# Designing a minibinder for an ArsR-type protein

The target, an HTH arsR-type domain-containing protein from Bacteroidota: MVIKYFMGATKAQHFTEAQNQLANYAKALAHPARIAILQYLLKQQTCICSNLVEELPLAQATISQHLKELKAVGLIKGNVEGTSVCYCIDHEKWEEVRATFLLLFTGKVAHTNNCC

The starting design, a 93-residue minibinder: NPIAEADARRLERIRRQYIAEMGAYRRAYDRERGDRARREALASHYNSMGRFAGLIDQRIDIVRNEDYDRRILYEFIDVVENMLRRFREALAQ

In silico complex, binder last:
């Protein structure tokens, strides 16, 4: 049986879905190696089936772990092509991430406040 | 603020288009019987459109209640309109 919450307890202050999504995406981007991998894939404009170790200043084990993390959040997708593994940026997820960050950055920042 | 209300109404119109397209996806999902991969793709796109619609709702709240940068708003609009077109094209295939 599903335990239902009553009034205030289940309606306590929650972060919005967009806030949670943004935080999850920010966590996935929070490593310079993952940024470098994404920038490399963007520059190639296609799926990459080559050994990324040869193209990036990163050890093989490090690259493999970061690819798994990017794939887990959906920013890249990987396929086996014969004996090769290919990775590409997922266009739908990329645009969803962009839209989520644009939500945050639409607000204006006051330039004339000297708080600190 | 007439400008902000016009921007909010534009976002509401896009949101309604997302909801309509989600309905078309649900109908296609309900009719698909023999292609499991296609059913899964339809469900995935449906859920993705739901997330975009949620972002549009929150952007409407910002436009109505806060001072905002219209240039960045129009970048957001370009993204969600482009994705709606791609969802429509994907369903037609």
């Amino acid at each position: 049986m599903v335990i239902k919450y009553f009034m205030g307890a289940t309606k306590a202050q929650h972060f919005t879905e967009a806030q949670n999504q943004l935080a999850n995406y920010a966590k996935a981007l929070a490593h310079p190696a993952r940024i470098a991998i994404l920038q490399y894939l963007l520059k190639q404009q296609t799926c990459i089936c080559s050994n990324l170790v040869e193209e990036l200043p990163l050890a093989q084990a490090t690259i493999s772990q970061h690819l798994k993390e990017l794939k887990a959040v959906g920013l890249i997708k990987g396929n086996v092509e014969g004996t090769s593994v290919c990775y590409c940026i997922d266009h739908e997820k990329w645009e969803e991430v962009r839209a989520t960050f644009l939500l945050l950055f639409t607000g204006k920042v006051a330039h004339t406040n000297n708080c600190c | 603020n007439p400008i902000a209300e016009a921007d909010a109404r534009r976002l509401e119109r896009i949101r309604r288009q997302y909801i309509a397209e989600m309905g078309a996806y649900r109908r296609a999902y309900d009719r698909e019987r023999g292609d499991r991969a296609r059913r899964e793709a339809l469900a995935s796109h449906y859920n993705s459109m739901g997330r975009f619609a949620g972002l549009i709702d929150q952007r409407i709240d910002i436009v109505r209640n806060e001072d905002y940068d219209r240039r960045i708003l129009y970048e957001f609009i370009d993204v969600v309109e482009n994705m709606l077109r791609r969802f429509r094209e994907a369903l037609a295939q």

The site centres on a target helix running from an acidic patch (E92, E95, E96) to a largely nonpolar stretch (A99, L102, L103, T106), followed by a loop bearing K108. The binder lays its helices 2 and 3 against this surface. All structures and shifts in binding described here are computed, and none has been checked by experiment.

Each trial changes the working design, meaning the best so far, and a change is kept only where stated.

## Around the acidic patch

Does S48R affect how the binder binds the target? It seems to: predicted binding weakens. Binder S48, on helix 2, only grazes target E92 and E96. Arginine looks like a natural partner for these glutamates, but the variant cannot be placed on the target with confidence, so no contacts explain the loss.

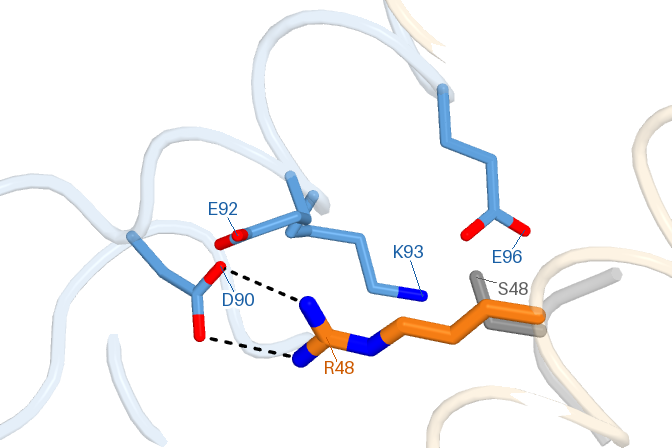
S48R near target D90, E92, K93 and E96, with the old side chain gray, the new one orange and target residues blue. Only one of the repeated predictions is pictured each time, with dashes for its possible hydrogen bonds; the discussion ignores those that don't recur across predictions.

What's the verdict on F87W? Favourable: predicted binding improves. On binder helix 3, F87 rests against target E92. Tryptophan keeps that contact and adds a hydrogen bond to E92, which its ring NH makes possible. That bond may account for the gain in this setting, although binder V79 loses touch with target E95. The working design takes on W87.

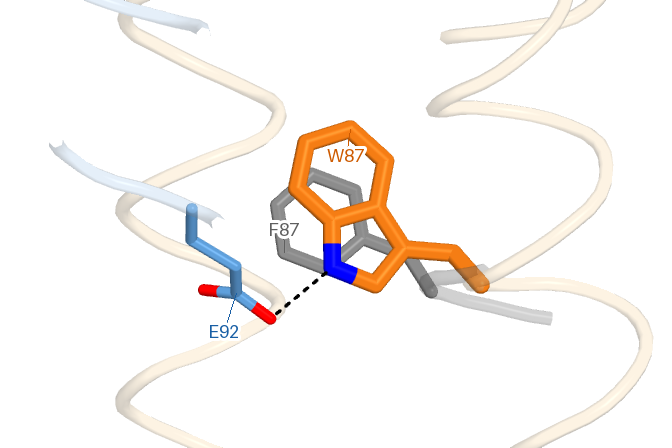
F87W beside target E92.

Should R51L be considered a downgrade from the working design? Yes, a large predicted downgrade. R51, on binder helix 2, packs against target E96 and forms a salt bridge with it, despite the positive target K93 nearby. Leucine cannot pair with a charge. The binder shifts, L51 meets target Y5, E17 and Q21, and binder F52 leaves target E95 and E96. The salt bridge probably helps hold the helix in register.

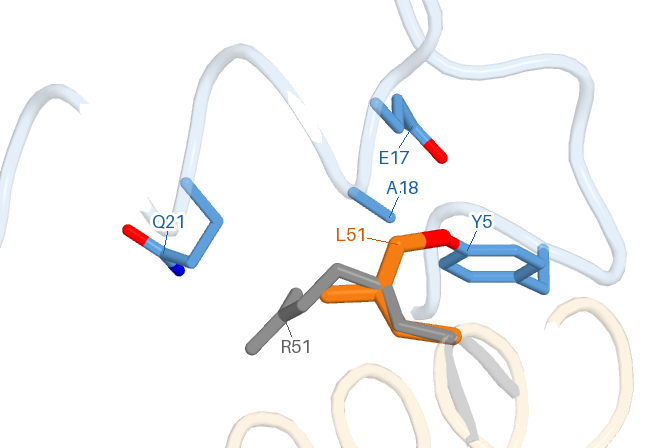
R51L with target Y5, E17, A18 and Q21, the old binder laid onto the new pose.

## Along the two helices and their connecting loop

Does I62L/D67P/R86H affect binding? It seems to: modelled binding improves. On binder helix 2, L62 settles against target T106, which isoleucine only brushed. In the loop, P67 keeps the backbone hydrogen bond to target K108 but gives up the packing there. On helix 3, H86 bonds to and leans on target E92, whereas arginine engaged target H91. All three changes are kept, though none can be credited alone.

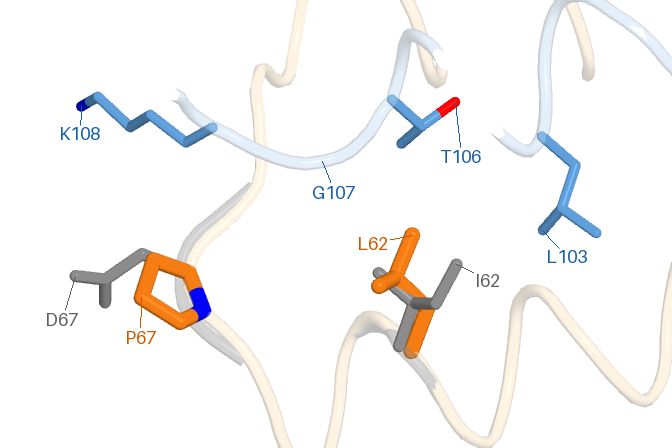
D67P and I62L with target L103, T106, G107 and K108.

What's the verdict on F52Y/E75Y/V79D? Unfavourable, with much weaker predicted binding. Binder Y52 adds hydrogen bonds to the target backbone at E92 and E96, but Y75 loses glutamate's contact with target L102. D79 trades valine's packing against target R98 for a salt bridge, while sitting near the like-charged target E95. Binder L55 and F76 also lose nonpolar contacts. The new polar bonds may not repay the lost packing, but the blame cannot be assigned to one change.

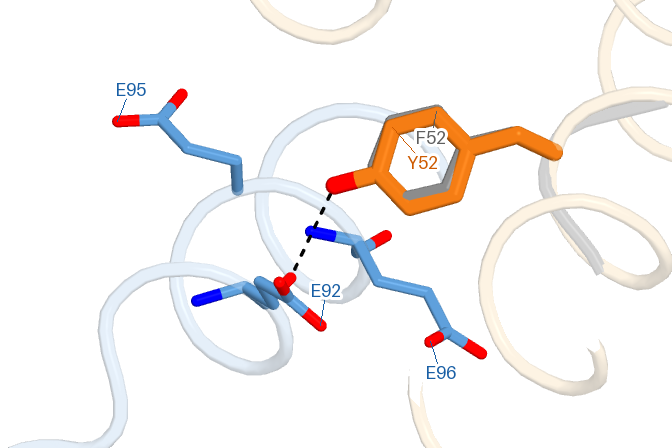
F52Y with target E92, E95 and E96, the old binder superposed on the new pose.

Is F52I a downgrade? Yes, and the predicted loss is large. The ring of F52, on binder helix 2, lies across target E95 and E96, while isoleucine reaches only E96. New contacts by binder R51, L55 and R59 do not compensate. A broad, flat ring probably covers the carbon stems of these glutamates better than a short, branched chain.

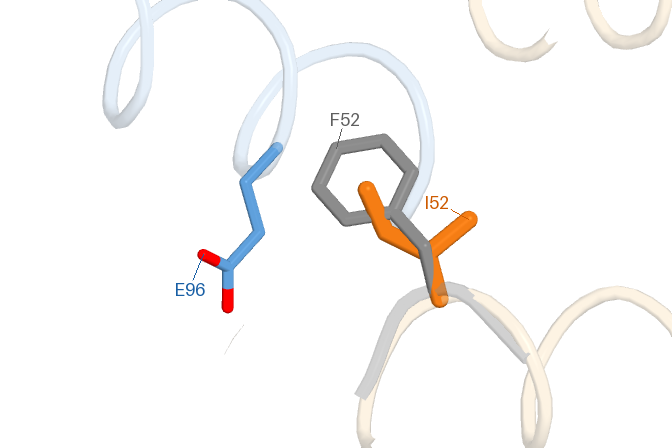
F52I beside target E96, the old binder laid onto the new pose.

Does G54N make a difference to binding? It doesn't appear to in the prediction. G54, on binder helix 2, has no lasting contact with the target, and asparagine merely skims target E17. There seems to be room for a side chain here but little for it to grip.

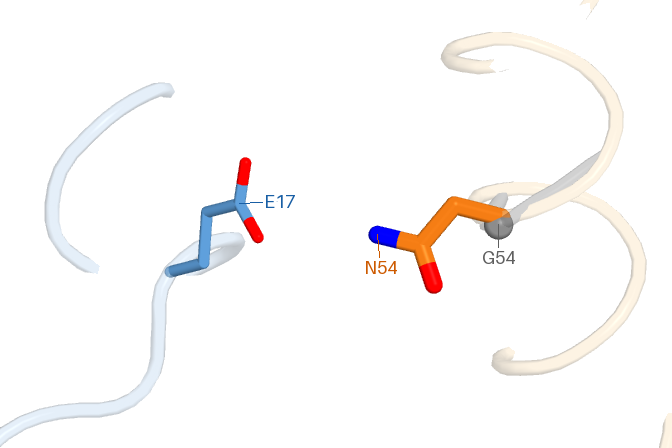
G54N near target E17.

What's the verdict on L55R/I72Y/E75D? Unfavourable: computed binding is far weaker. Beforehand, binder L55 sits against target A99, I72 against target F105 and T106, and E75 against target L102. The variant has no reliable placement, so its contacts cannot be read. All three changes touch the largely nonpolar stretch, and this trial cannot separate their effects.

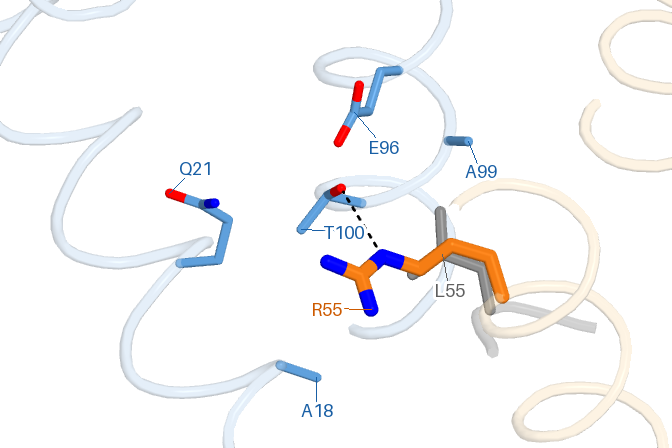
L55R with target A18, Q21, E96, A99 and T100.

Should R59M count as a downgrade? No, it is a large predicted upgrade. R59, on binder helix 2, bonds to the backbone of target A99 and lies against target L103. Methionine gives up the bond and packs against both L103 and T106. Binder L55 and Q58 gain contacts with target T100 and T16 respectively, while L62 eases off T106. A flexible, uncharged chain probably suits this greasy surface better than a charge that must shed water. M59 joins the working design.

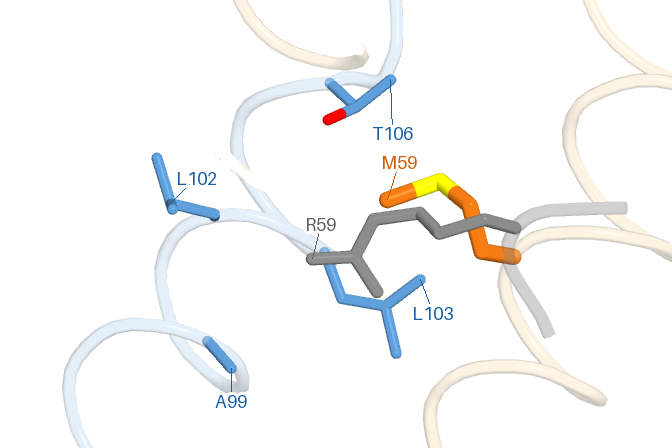
R59M with target A99, L102, L103 and T106.

Does M49A/L62Q/W87F affect binding? Apparently not: predicted binding stays about level. Binder position 49 makes no stable target contact with either residue. Q62 gains a hydrogen bond to the backbone of target L103, which leucine only grazed, while F87 loses tryptophan's bond to target E92 but still rests on it. The effects may cancel, or each may be small.

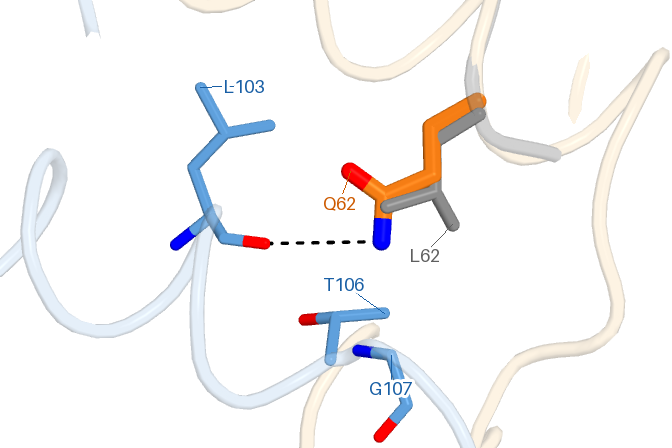
L62Q with target L103, T106 and G107.

## The face of helix 2

What's the verdict on L55V? Neutral, with modelled binding essentially unchanged. Binder L55 lies against target A99 and T100. The smaller valine touches target L103 instead, and binder Q58 picks up target A18. One nonpolar contact seems able to stand in for another here.

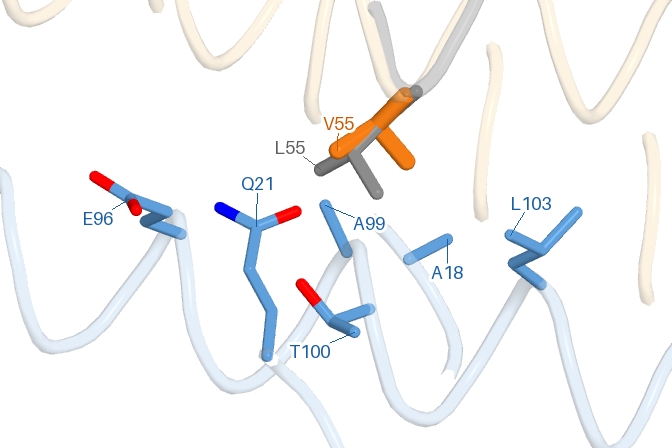
L55V with target A18, Q21, E96, A99, T100 and L103.

Is H45A a step down from the working design? No, it is predicted to be a lateral move. Binder H45 hydrogen-bonds to target E92, and alanine has no steady contact. Either that bond is worth little, or new contacts from binder Q58 to target T16 and A18, and from binder M83 to target H91, make up for it.

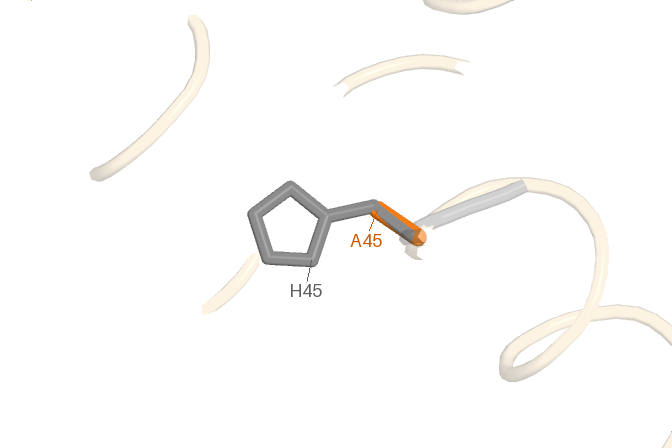
H45A, the old binder laid onto the new pose, with no target residue close enough to draw.

Does S48Q alter binding? Not noticeably, as computed. Where serine scarcely reaches target E92, binder Q48 packs against it, bonds to its backbone and also bonds to target E96. However, binder W87 loses its hold on E92, and F52 loses target E95. Neighbouring side chains may be competing for the same patch.

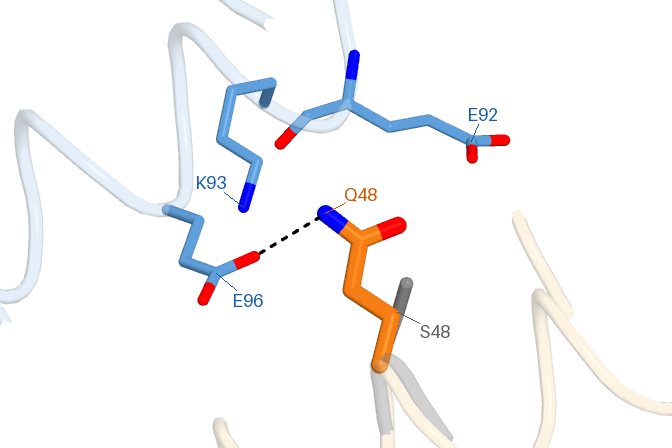
S48Q with target E92, K93 and E96, the old binder superposed on the new pose.

## The end of helix 3

What's the verdict on D30N/H86R/W87F? Neutral: predicted binding is about the same. Binder position 30, on helix 1, makes no steady target contact before or after. R86 leans on target H91 in place of histidine's bond and packing with target E92, and F87 touches E92 without bonding. Binder V79 regains target E95. The hydrogen bonds from these positions look dispensable in this design.

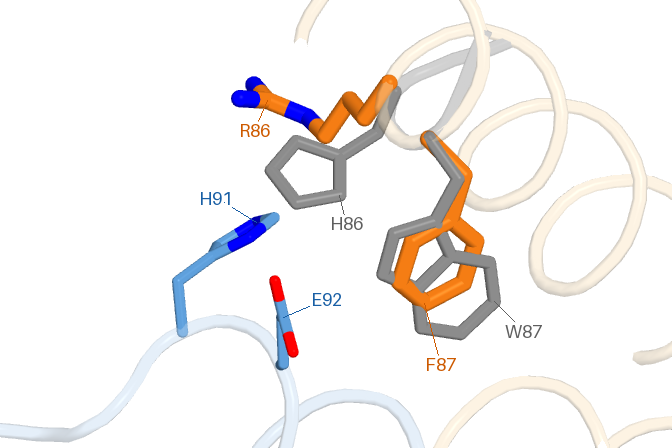
H86R and W87F with target H91 and E92.

Is W87F alone a downgrade? No, essentially a sideways step in the prediction. Binder F87 loses the hydrogen bond to target E92 and most of the packing, while V79 again picks up target E95. Tryptophan's earlier advantage therefore seems to depend on the rest of the binder, which has since changed. The contacts do not settle why, and W87 stays.

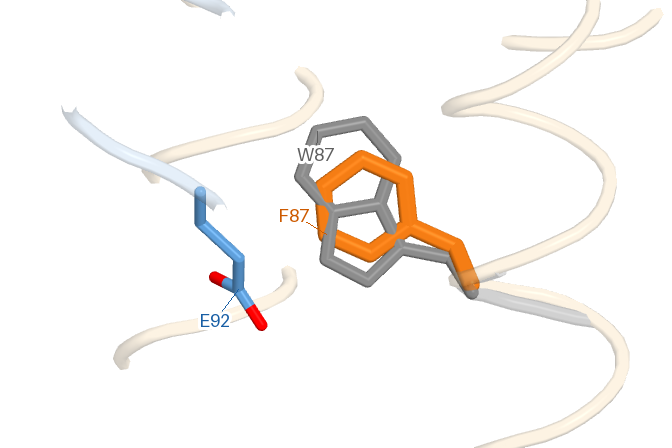
W87F beside target E92.

## Across the nonpolar stretch

Does M59I/L73W/V79S affect binding? It seems to: predicted binding weakens sharply. Binder I59 keeps target L103 but loses T106. The bulky W73 presses on target L102 and L103, where leucine only brushed T106, and S79 touches target E95 in place of R98. The binder shifts, and its H45, L55 and Q58 each lose a contact. Tryptophan may be wedging it out of place, but no change is isolated.

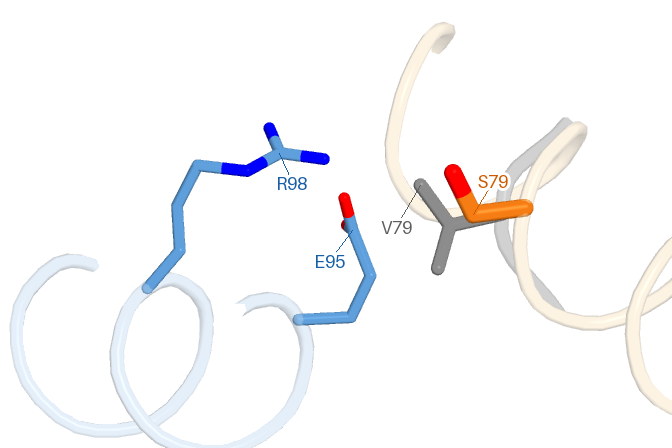
V79S with target E95 and R98, the old binder laid onto the new pose.

What's the verdict on I72Y alone? Neutral, with no clear difference in computed binding. On binder helix 3, tyrosine covers target L102, F105 and T106 just as isoleucine does. The position evidently has room for a ring, which suggests that I72Y by itself does not explain the loss with L55R/I72Y/E75D.

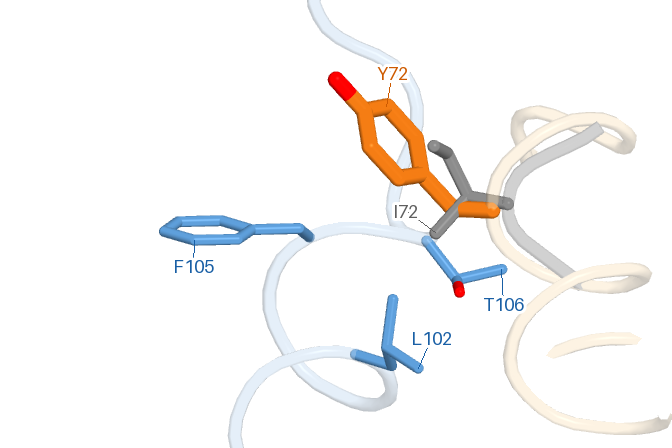
I72Y with target L102, F105 and T106.

Should L55K be considered a downgrade? No, predicted binding holds about steady. Binder K55 keeps leucine's contact with target A99, lies along target E96 and L103, and hydrogen-bonds to target Q21 and T100. Its carbon chain probably substitutes for leucine while its charged tip finds polar partners. A positive charge is thus tolerated here, at least on lysine.

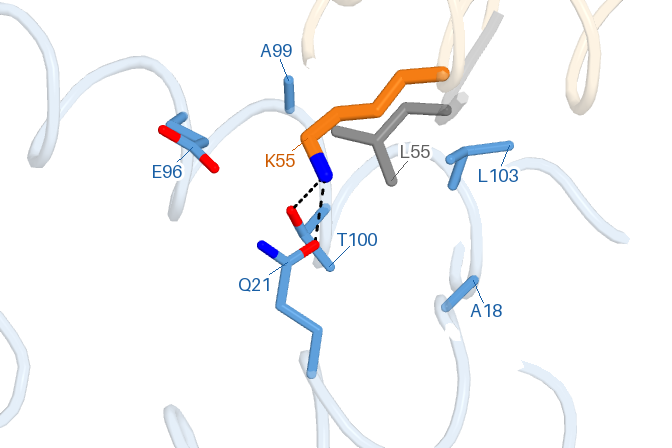
L55K with target A18, Q21, E96, A99, T100 and L103.

Does I72Q affect how the binder holds the target? It doesn't appear to, as modelled. Binder Q72 stays against target F105 and T106 but lets go of L102, while binder S48 gains a hydrogen bond to target E92. With isoleucine, tyrosine and glutamine faring alike, reaching F105 and T106 may matter more than side-chain type.

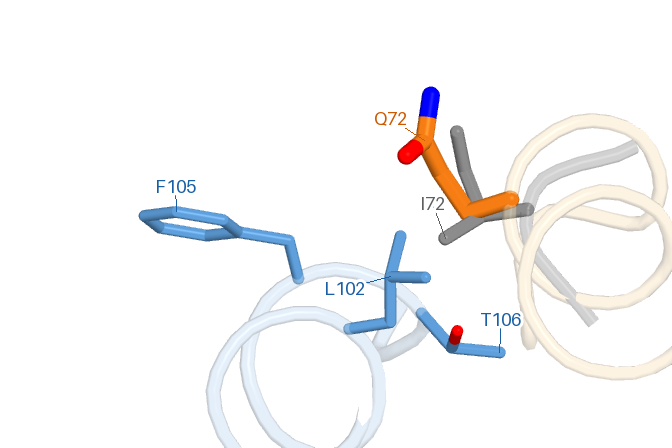
I72Q with target L102, F105 and T106.

## The whole interface

The best design carries R59M/I62L/D67P/R86H/F87W. It is predicted to bind far better than the starting design, and its interface is modelled with confidence.

Its sequence: NPIAEADARRLERIRRQYIAEMGAYRRAYDRERGDRARREALASHYNSMGRFAGLIDQMIDLVRNEPYDRRILYEFIDVVENMLRHWREALAQ

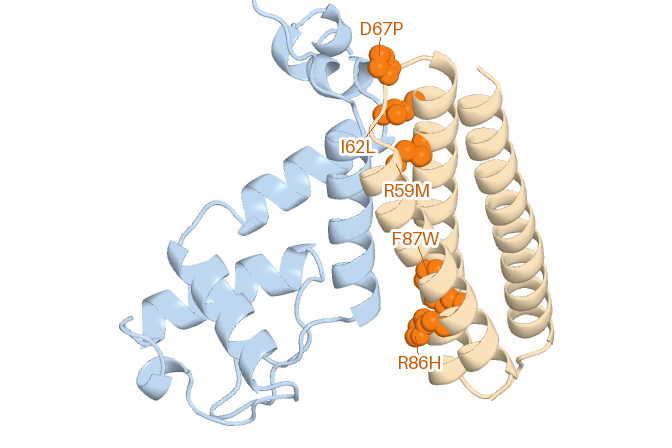
The final complex, with the target pale blue, the binder pale orange and side chains that differ from the start as orange spheres.

Over the target's nonpolar stretch, the predictions favour a flexible, uncharged side chain at binder position 59: methionine against target L103 and T106 gives the clearest gain from a single change. Binder L55, I72, E75 and F76 cover the surrounding surface, and the connecting loop bonds through its backbone to target T106 and K108. Position 55 also accepts valine or lysine, and position 72 tyrosine or glutamine.

At the acidic patch, they favour binder R51 paired with target E96, and the ring of binder F52 spread over target E95 and E96. Binder H86 and W87 arrive with improvements but can later be reverted with little predicted effect, so extra hydrogen bonds to target E92 are no dependable route to a gain.

The changes to avoid are leucine at binder position 51, isoleucine at 52 and arginine at 48, however attractive its charge looks. The predictions also disfavour the combinations tried that replace several packing residues at once, each including binder E75 or V79, even when they bring new bonds or contacts.